# Nanobody edits against the Tyr10 patch of an archaeal NADH-quinone oxidoreductase subunit C

Tyr10 of the target is the residue to know first. It sits at the end of a short helix, an aromatic side chain that a binder can both pack against and hydrogen-bond to. Just after it come a loop (Leu12 to Val15) and a strand (Lys16 to Lys19), and the nanobody studied here lies across all three.

The target is NADH-quinone oxidoreductase subunit C from a Nitrososphaeria archaeon, possibly only one domain of it. The protein belongs to a respiratory enzyme that passes electrons from NADH to quinones. No laboratory measurement stands behind this page: the structures and the binding outcomes are all computed predictions.

Target sequence: MSEVWISKFYELKDVKISKEKNRIMIETSPDKIVETCRFITTKLGIHHLVTITGIDEGEKICIIYHFWGQHNFVNILVRIEKTNPRINSITNVVPGAIFYEAEVHDMLGVIFEGNSLMEGRLLLPDTYPSDLPPPLRKEANPEEIRRRMGLE

Starting nanobody: QVQLQESGGGLVQAGGSLRLSCAASGSINRDNDMGWYRQAPGKEREFVATIDWDGDAVYADSVKGRFTISRDNAKNTVYLQMNSLKPEDTAVYYCAVFRKTGNVIDLGNPYWGQGTQVTVSS

Predicted complex (target, then binder):
Amino acid sequence: MSEVWISKFYELKDVKISKEKNRIMIETSPDKIVETCRFITTKLGIHHLVTITGIDEGEKICIIYHFWGQHNFVNILVRIEKTNPRINSITNVVPGAIFYEAEVHDMLGVIFEGNSLMEGRLLLPDTYPSDLPPPLRKEANPEEIRRRMGLE
Amino acid sequence: QVQLQESGGGLVQAGGSLRLSCAASGSINRDNDMGWYRQAPGKEREFVATIDWDGDAVYADSVKGRFTISRDNAKNTVYLQMNSLKPEDTAVYYCAVFRKTGNVIDLGNPYWGQGTQVTVSS
């Protein structure tokens, strides 16, 4: 059953794929994120976006889109340049992504092109100093953030 | 570098059989999955079958049960036994060799052969 639909992943271009039991990882380029999400939702029937996570890896920010369906976890991984951290929003394919993208925006400074929440803050208070890095970036200093925000 | 040479294509009547071969020159090891893709006129290239170093194979739904992929690691050769051929199997068949690091397969930069024509007449 699962092996039959796995063959469809070989139709993808410019991706790296691994599978371990019921977990599938797809690494693709940032410019392919919308079409990759469309592939897994429309051709594989994997509709449930569980969450989006972000990780500061130093030079790049890794964004992972966590899907569940057809008895599999499917994770789509992209890496973007930390100095120009922009990627197309997937909200036109998966409307439920809107708040997950906004969370990654608040915490890591990623701009999701086409997401209507990019002009504001979802989780960060207005008092978060604009000269400090986003709180989940490696250059963020938790003690300095606490001090600047009066949370010692 | 890897160079690929396919053979075994041709004209066959529906219900017939063909065996394709693809010999690789250069370094082939445990990090290289081998496979077959096909492209019919006016269509995009589609997956047919792959096989890893240990002989574990994956097939497209349209060929499962009719086609069998195998490889001879000593000869760096992959085979596709095609039985019960149908007119819709008519295509140029391409051999592909993929790089794999651990269990990660890179689908973005395979080595390709030049293709061999398979024509199935009704």

Binder residues are numbered sequentially along the chain, not by an antibody scheme. In the starting model, binder residues Phe47, Thr50 and Val58 pack on target Tyr10, and the side chain of binder Tyr37 hydrogen-bonds to that residue's backbone. The third binding loop, CDR3, runs beside the target strand: binder Ile105 and Leu107 pair backbone to backbone with target Ile17 and Val15. Each mutant below is compared with the parent, meaning the best design so far.

## 1. p.Ile105Leu

Position 105 is in the middle of CDR3. In the parent, Ile105 holds a backbone-to-backbone hydrogen bond with target Ile17, and its side chain has no listed packing partner.

p.Ile105Leu is predicted to improve binding, and the mutant becomes the new parent. The backbone bond to Ile17 stays, and the Leu105 side chain now packs on target Tyr10. Leucine is as greasy as isoleucine but branches differently, which probably lets it reach the aromatic ring.

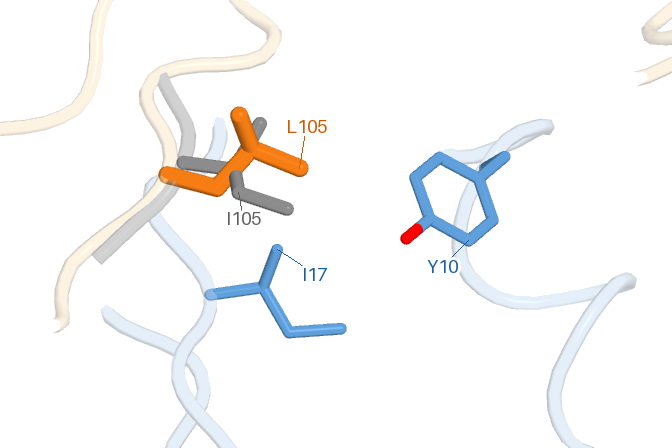
Close-up of p.Ile105Leu near target Tyr10 and Ile17, with the old side chain in gray, the new one in orange and the target's residues in blue. Here and below, any dashes link polar atoms that lie close in one sampled model; the text follows the consensus of the predictions, so the two can differ.

## 2. p.Asp56Glu

Asp56 is in CDR2, the second binding loop. It has no steady contact with the target in the parent, and this edit lengthens the side chain while keeping its negative charge.

The p.Asp56Glu variant of this binder is predicted to be about the same as the parent in binding, so the parent stays. Glu56 finds no steady partner either. Binder Asp33, in CDR1, gains a hydrogen bond to target Tyr10 in this model, but that brings no predicted advantage. A like-for-like charge at a position away from the target probably has little to change.

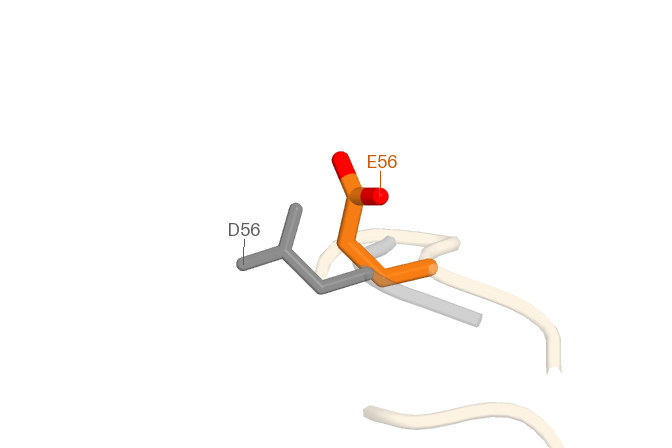
Close-up of p.Asp56Glu, with no target residue close enough to be drawn.

## 3. p.Val104Ile

Val104 is a CDR3 residue whose side chain packs on target Lys16, presumably against the greasy part of that long chain. The edit adds one carbon.

The modelled interface of p.Val104Ile is likely about equal to that of the parent, which is kept. Ile104 still packs on Lys16, and the hydrogen bond from binder Asp33 to target Tyr10 appears here too. The two side chains are alike in character and close in size, which fits the tie.

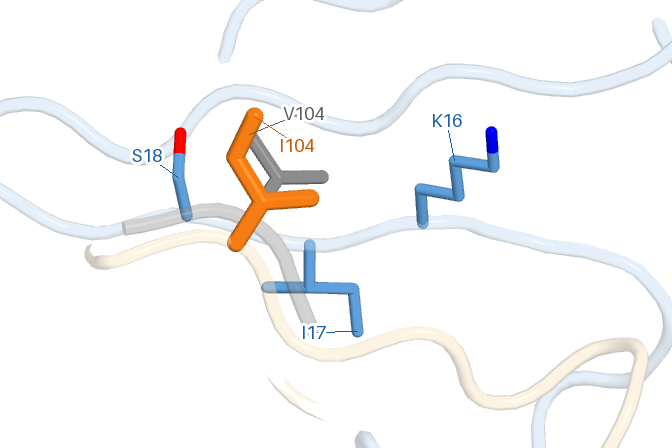
Close-up of p.Val104Ile beside target Lys16, Ile17 and Ser18.

## 4. p.Leu107Ser

Leu107, near the end of CDR3, packs on target Tyr10 and Val15 and also pairs backbone to backbone with Val15. The edit puts a small polar side chain in place of a large greasy one.

p.Leu107Ser is predicted to weaken binding, and the parent stays. The backbone pairing with Val15 survives, and the serine side chain adds hydrogen bonds to the backbone of target Leu12 and Val15. The whole pose shifts: binder Asp33 now bonds to and packs on Tyr10, and binder Phe47 packs on target Glu11. These gains do not seem to repay the lost greasy packing of Leu107, the likeliest cause.

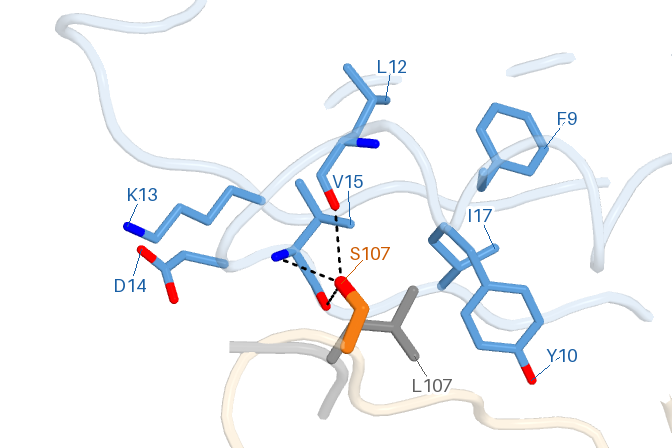
Close-up of p.Leu107Ser among target Phe9, Tyr10, Leu12, Lys13, Asp14, Val15 and Ile17.

## 5. p.Thr50Val with p.Tyr59Trp

Both edits fall in CDR2. Thr50 packs on target Tyr10, while Tyr59 makes only slight contact with target Ser7. Valine is close to threonine in size but lacks its hydroxyl; tryptophan is a larger aromatic than tyrosine.

The variant of this binder carrying p.Thr50Val and p.Tyr59Trp is predicted to be about the same as the parent in binding, and neither edit is carried forward. Val50 keeps the packing on Tyr10, and Trp59 gets no firmer hold on Ser7. Elsewhere, binder Asp33 bonds to Tyr10, Phe98 packs on it, and Phe47 reaches Glu11. The direct contacts of the edited residues hardly change, in keeping with the tie, though a small gain from one edit could be hiding a small loss from the other.

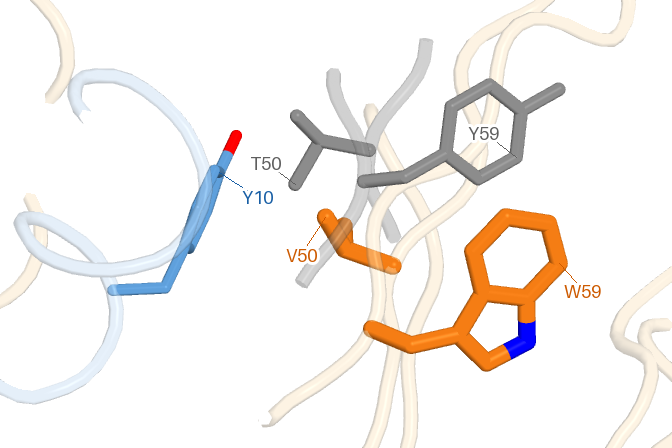
Close-up of p.Thr50Val and p.Tyr59Trp near target Tyr10.

## 6. p.Val58His with p.Gly108Trp

Val58, in CDR2, packs on target Ser7 and Tyr10. Gly108, late in CDR3, has no side chain and only grazes target Asp14 and Val15. One edit brings in a polar ring, the other the largest aromatic side chain.

The modelled interface of p.Val58His with p.Gly108Trp is likely better than that of the parent, and both edits go forward. His58 keeps Ser7 but loses Tyr10. Trp108 packs on target Asp14, Val15, Lys16, Glu27, Thr28 and Ser29, and pairs through its backbone with Val15. The broad new surface at 108 is a plausible source of the gain, but this mutant alone cannot divide the credit.

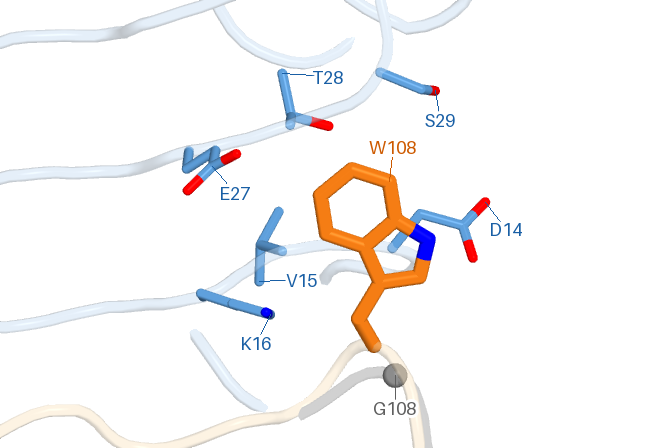
Close-up of p.Gly108Trp among target Asp14, Val15, Lys16, Glu27, Thr28 and Ser29.

## 7. p.Trp108Tyr

In the parent, Trp108 lies over six target residues, from Asp14 to Lys16 and from Glu27 to Ser29, with a backbone bond to Val15. The edit keeps an aromatic ring but makes it smaller and adds a hydroxyl.

p.Trp108Tyr is predicted to weaken binding greatly, so the parent stays. Tyr108 keeps the backbone bond to Val15, but its side chain packs only on Asp14. The smaller ring probably cannot cover the same ground, though that alone may not account for so large a drop.

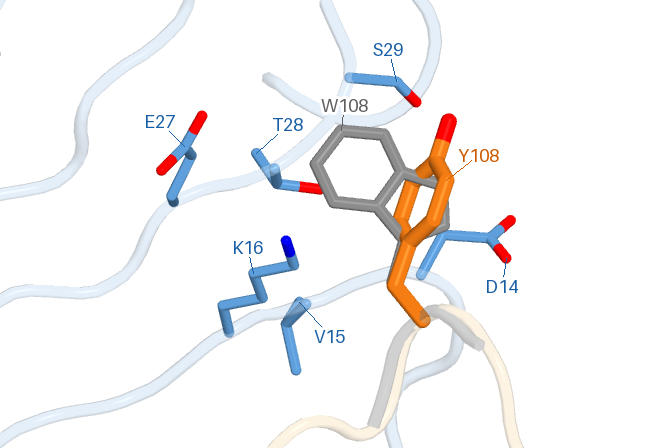
Close-up of p.Trp108Tyr among target Asp14, Val15, Lys16, Glu27, Thr28 and Ser29.

## 8. p.Phe98Arg

Phe98 is at the start of CDR3 and packs on target Tyr10, one aromatic side chain against another. The edit substitutes a long, positively charged one.

The p.Phe98Arg variant of this binder is predicted to be a much weaker binder than the parent, which is retained. The model does not settle on a trustworthy placement, so no new contacts can be read from it. Swapping a greasy aromatic for a charge beside Tyr10 is the likely problem.

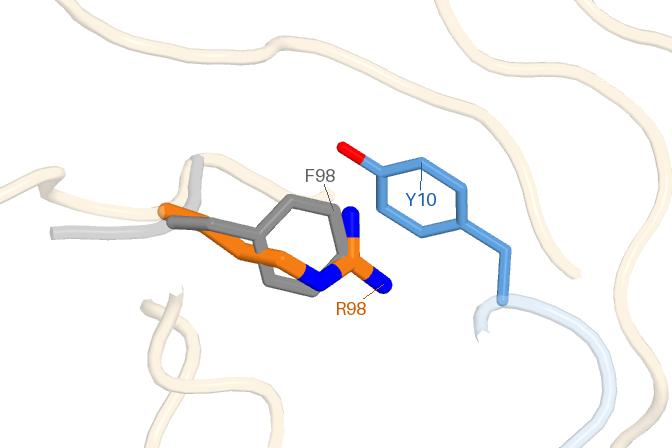
Close-up of p.Phe98Arg near target Tyr10.

## 9. p.Val104Pro

Val104 returns, now in a parent with His58 and Trp108, where it packs on target Ser18. Its neighbor Leu105 is bonded to the target strand through its backbone. Proline is also greasy, but its side chain closes into a rigid ring with the backbone.

The modelled interface of p.Val104Pro is likely far worse than that of the parent, and the edit is dropped. The complex is no longer placed with confidence, leaving no contacts to compare. The stiffness of proline probably suits this stretch of loop poorly.

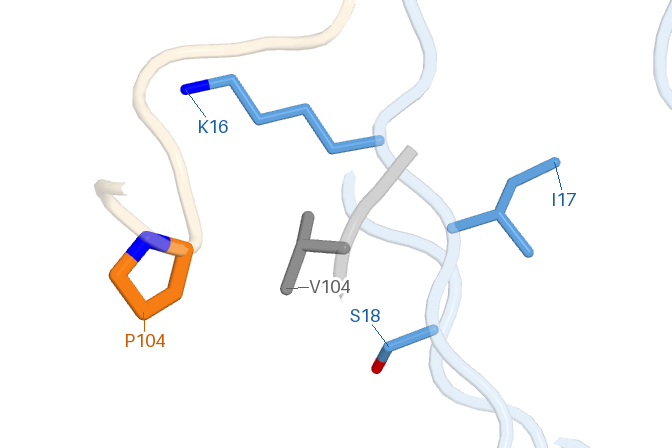
Close-up of p.Val104Pro, laid onto the earlier design's pose, with target Lys16, Ile17 and Ser18.

## 10. p.Trp108Lys

Trp108 again covers target Asp14, Val15, Lys16, Glu27, Thr28 and Ser29. This edit replaces its aromatic surface with a long, flexible chain ending in a positive charge.

p.Trp108Lys is predicted to weaken binding, and the parent stays. Lys108 packs on Asp14 alone, with the backbone bond to Val15 intact. Whatever attraction its charge may feel toward the nearby acids, it probably does not replace the broad contact of tryptophan.

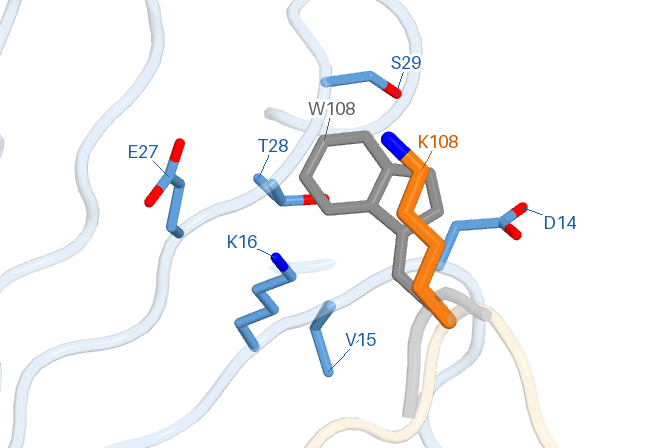
Close-up of p.Trp108Lys among target Asp14, Val15, Lys16, Glu27, Thr28 and Ser29.

## 11. p.Thr50Glu

Thr50 packs on target Tyr10 from CDR2. Glutamate is longer and carries a negative charge.

The p.Thr50Glu variant of this binder is predicted to be a weaker binder than the parent, which remains in place. Glu50 still packs on Tyr10, and binder Leu107 now also touches target Phe9, so the contact list shows no loss. A likely reason is the cost of holding a charge against an aromatic ring.

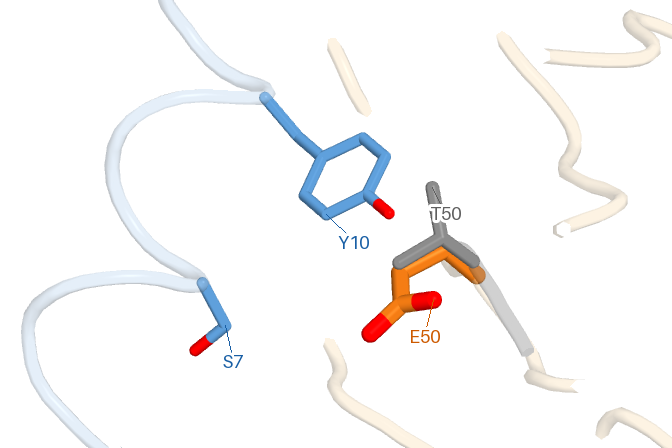
Close-up of p.Thr50Glu near target Ser7 and Tyr10.

## 12. p.Asn103Arg with p.Leu107Glu

Both edits are in CDR3. The side chain of Asn103 hydrogen-bonds to the backbone of target Lys19, and Leu107 packs on Tyr10 and Val15 while pairing with Val15 through its backbone. Each edit introduces a charge, positive at 103 and negative at 107.

The modelled interface of p.Asn103Arg with p.Leu107Glu is likely far worse than that of the parent, so neither edit is kept. Neither new side chain has a dependable position. A charge in the greasy place of Leu107 is a likely contributor, but the two effects cannot be separated.

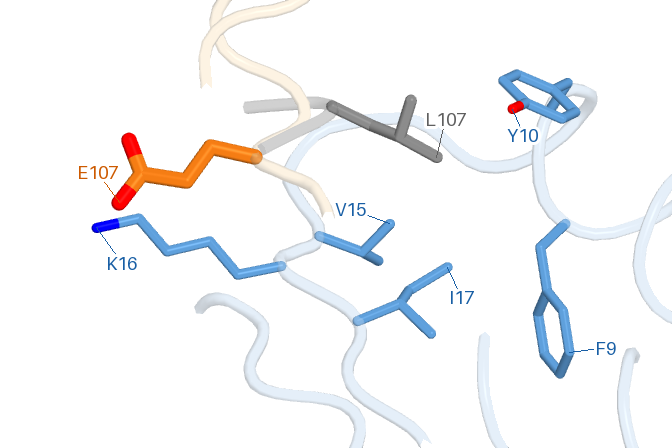
Close-up of p.Leu107Glu, laid onto the earlier design's pose, with target Phe9, Tyr10, Val15, Lys16 and Ile17.

## 13. p.Trp108Gly

This edit removes the whole side chain of Trp108, and with it the means to pack on the six target residues it covers. It restores the glycine of the starting design while His58 stays.

p.Trp108Gly is predicted to weaken binding, and the parent is kept. Only the backbone bond to Val15 remains. With nothing else altered, this mutant supports the view that the tryptophan side chain itself helps, most likely through its large contact surface.

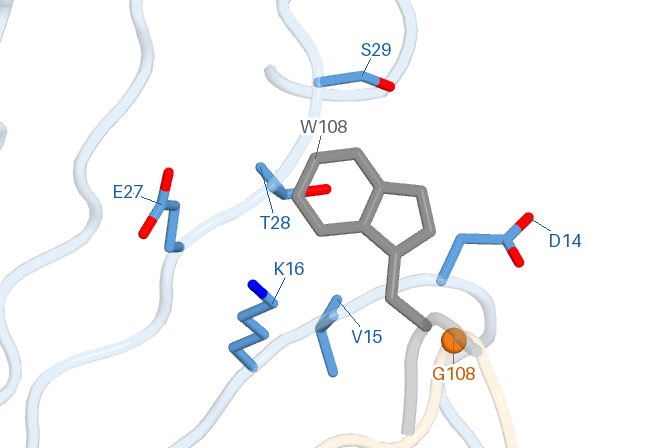
Close-up of p.Trp108Gly among target Asp14, Val15, Lys16, Glu27, Thr28 and Ser29.

## 14. p.Leu105Gly

Leu105 packs on target Tyr10 and shares a backbone-to-backbone bond with target Ile17. Glycine could in principle keep the second contact but has no side chain for the first.

The p.Leu105Gly variant of this binder is predicted to be a much weaker binder than the parent, which stays. The model gives no reliable pose, so even the backbone bond cannot be counted on. Loss of the greasy side chain, perhaps with added looseness in the loop, is the probable cause.

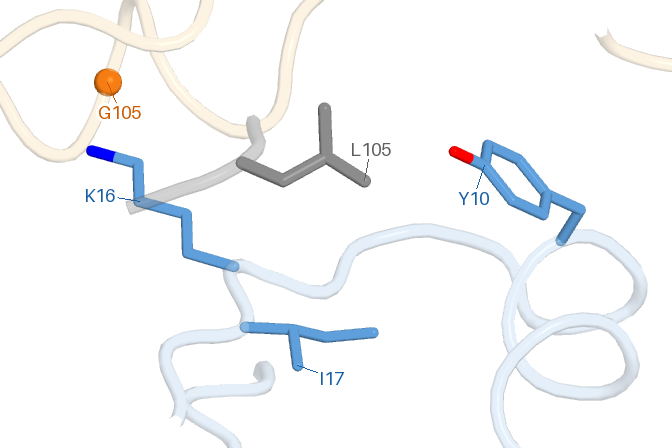
Close-up of p.Leu105Gly, laid onto the earlier design's pose, with target Tyr10, Lys16 and Ile17.

## 15. p.His58Val

His58 packs on target Ser7 only. The edit puts back the starting design's valine while Trp108 remains.

The modelled interface of p.His58Val is likely better than that of the parent, and this mutant becomes the new parent. Val58 packs on both Ser7 and Tyr10. A compact greasy side chain probably suits the Tyr10 ring better than the more polar histidine. The result also suggests that His58 was not the helpful half of the earlier pair.

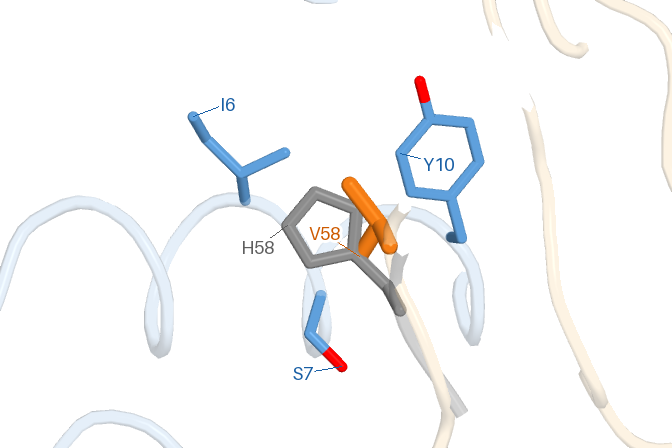
Close-up of p.His58Val near target Ile6, Ser7 and Tyr10.

## 16. p.Asn103Pro with p.Asp106Glu

In the parent, Asn103 packs on target Lys19 and bonds to its backbone twice over, through its own backbone and through its side chain. Asp106 packs on target Lys16. The edits place a rigid, nonpolar residue at 103 and a longer acid at 106.

p.Asn103Pro with p.Asp106Glu is predicted to weaken binding greatly, and neither edit is carried forward. Neither residue is placed with confidence. Proline has no polar side chain to replace asparagine's hydrogen bond, which may explain much of the loss, but the share due to Glu106 is unknown.

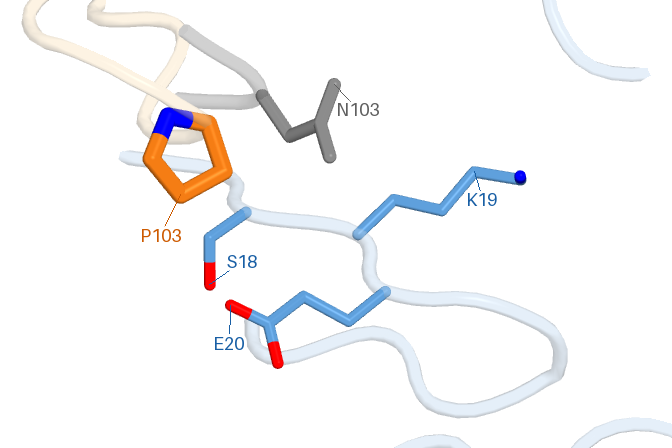
Close-up of p.Asn103Pro near target Ser18, Lys19 and Glu20.

## 17. p.Val104Ile

The edit from the third mutant comes back in a different setting, with Trp108 now present. Val104 packs on target Lys16.

The p.Val104Ile variant of this binder is predicted to be a much weaker binder than the parent, which stays. Ile104 loses its packing on Lys16 and only brushes target Ile17 and Ser18. The extra carbon may fit less well in this setting, but the contacts do not explain why the same edit makes no difference earlier.

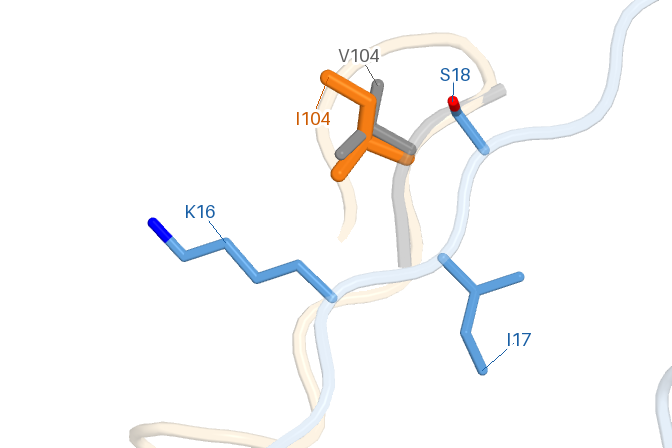
Close-up of p.Val104Ile beside target Lys16, Ile17 and Ser18.

## 18. p.Asp56Glu with p.Trp108Asn

Asp56 still has no steady target contact, while Trp108 covers its six target residues and pairs through its backbone with Val15. The edits lengthen the acid at 56 and put a small polar side chain at 108.

The modelled interface of p.Asp56Glu with p.Trp108Asn is likely about equal to that of the parent, which is kept. Glu56 remains without a steady partner. Asn108 packs only on Asp14, and the backbone bond to Val15 is gone. So much lost contact would suggest a weaker binder, and the model offers no clear reason for the tie.

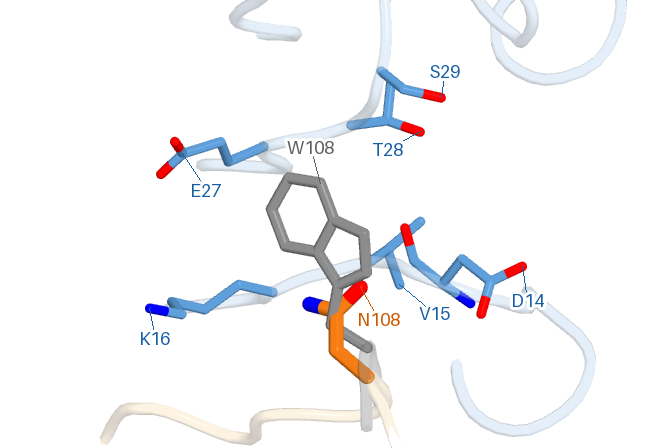
Close-up of p.Trp108Asn among target Asp14, Val15, Lys16, Glu27, Thr28 and Ser29.

## The best design

The best design is the mutant from section 15. It differs from the starting nanobody by two edits, p.Ile105Leu and p.Gly108Trp, and is predicted to be a far stronger binder. Confidence in its modelled interface is only moderate.

Final nanobody: QVQLQESGGGLVQAGGSLRLSCAASGSINRDNDMGWYRQAPGKEREFVATIDWDGDAVYADSVKGRFTISRDNAKNTVYLQMNSLKPEDTAVYYCAVFRKTGNVLDLWNPYWGQGTQVTVSS

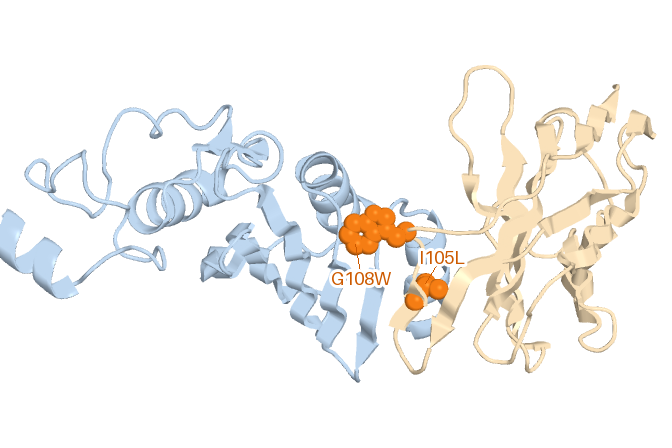
The whole final complex, with the target in pale blue, the binder in pale orange and the side chains that differ from the start as orange spheres.

## What this target wants from a binder

The predictions favor a greasy, close-fitting surface around target Tyr10. Binder positions 98, 105 and 107 in CDR3 and 58 in CDR2 supply it, with Phe98, Leu105, Leu107 and Val58 the best choices tried. Arginine at 98, glycine at 105, serine at 107 and histidine at 58 all fare worse. Position 50 also touches Tyr10 and seems to want a small, uncharged side chain: threonine serves, valine looks tolerable in a paired mutant, and glutamate is disfavored.

Beside the target strand, CDR3 needs to keep its backbone pairing. Valine is the safest choice at 104, since proline is strongly disfavored and isoleucine gives conflicting results. Asparagine at 103 appears useful for holding Lys19, but its replacements were tried only alongside other edits.

At 108, tryptophan spreads over the loop at Asp14 and the neighboring residues Glu27 to Ser29, and is favored over glycine, lysine and tyrosine. The tie with asparagine, in a mutant that also carried Glu56, keeps that preference from being a firm rule. Position 56 makes no steady contact, and swapping one acid for another there seems to matter little.

The main things to avoid are charges set against Tyr10, proline in the strand-pairing part of CDR3, and the loss of greasy side chains that already pack well.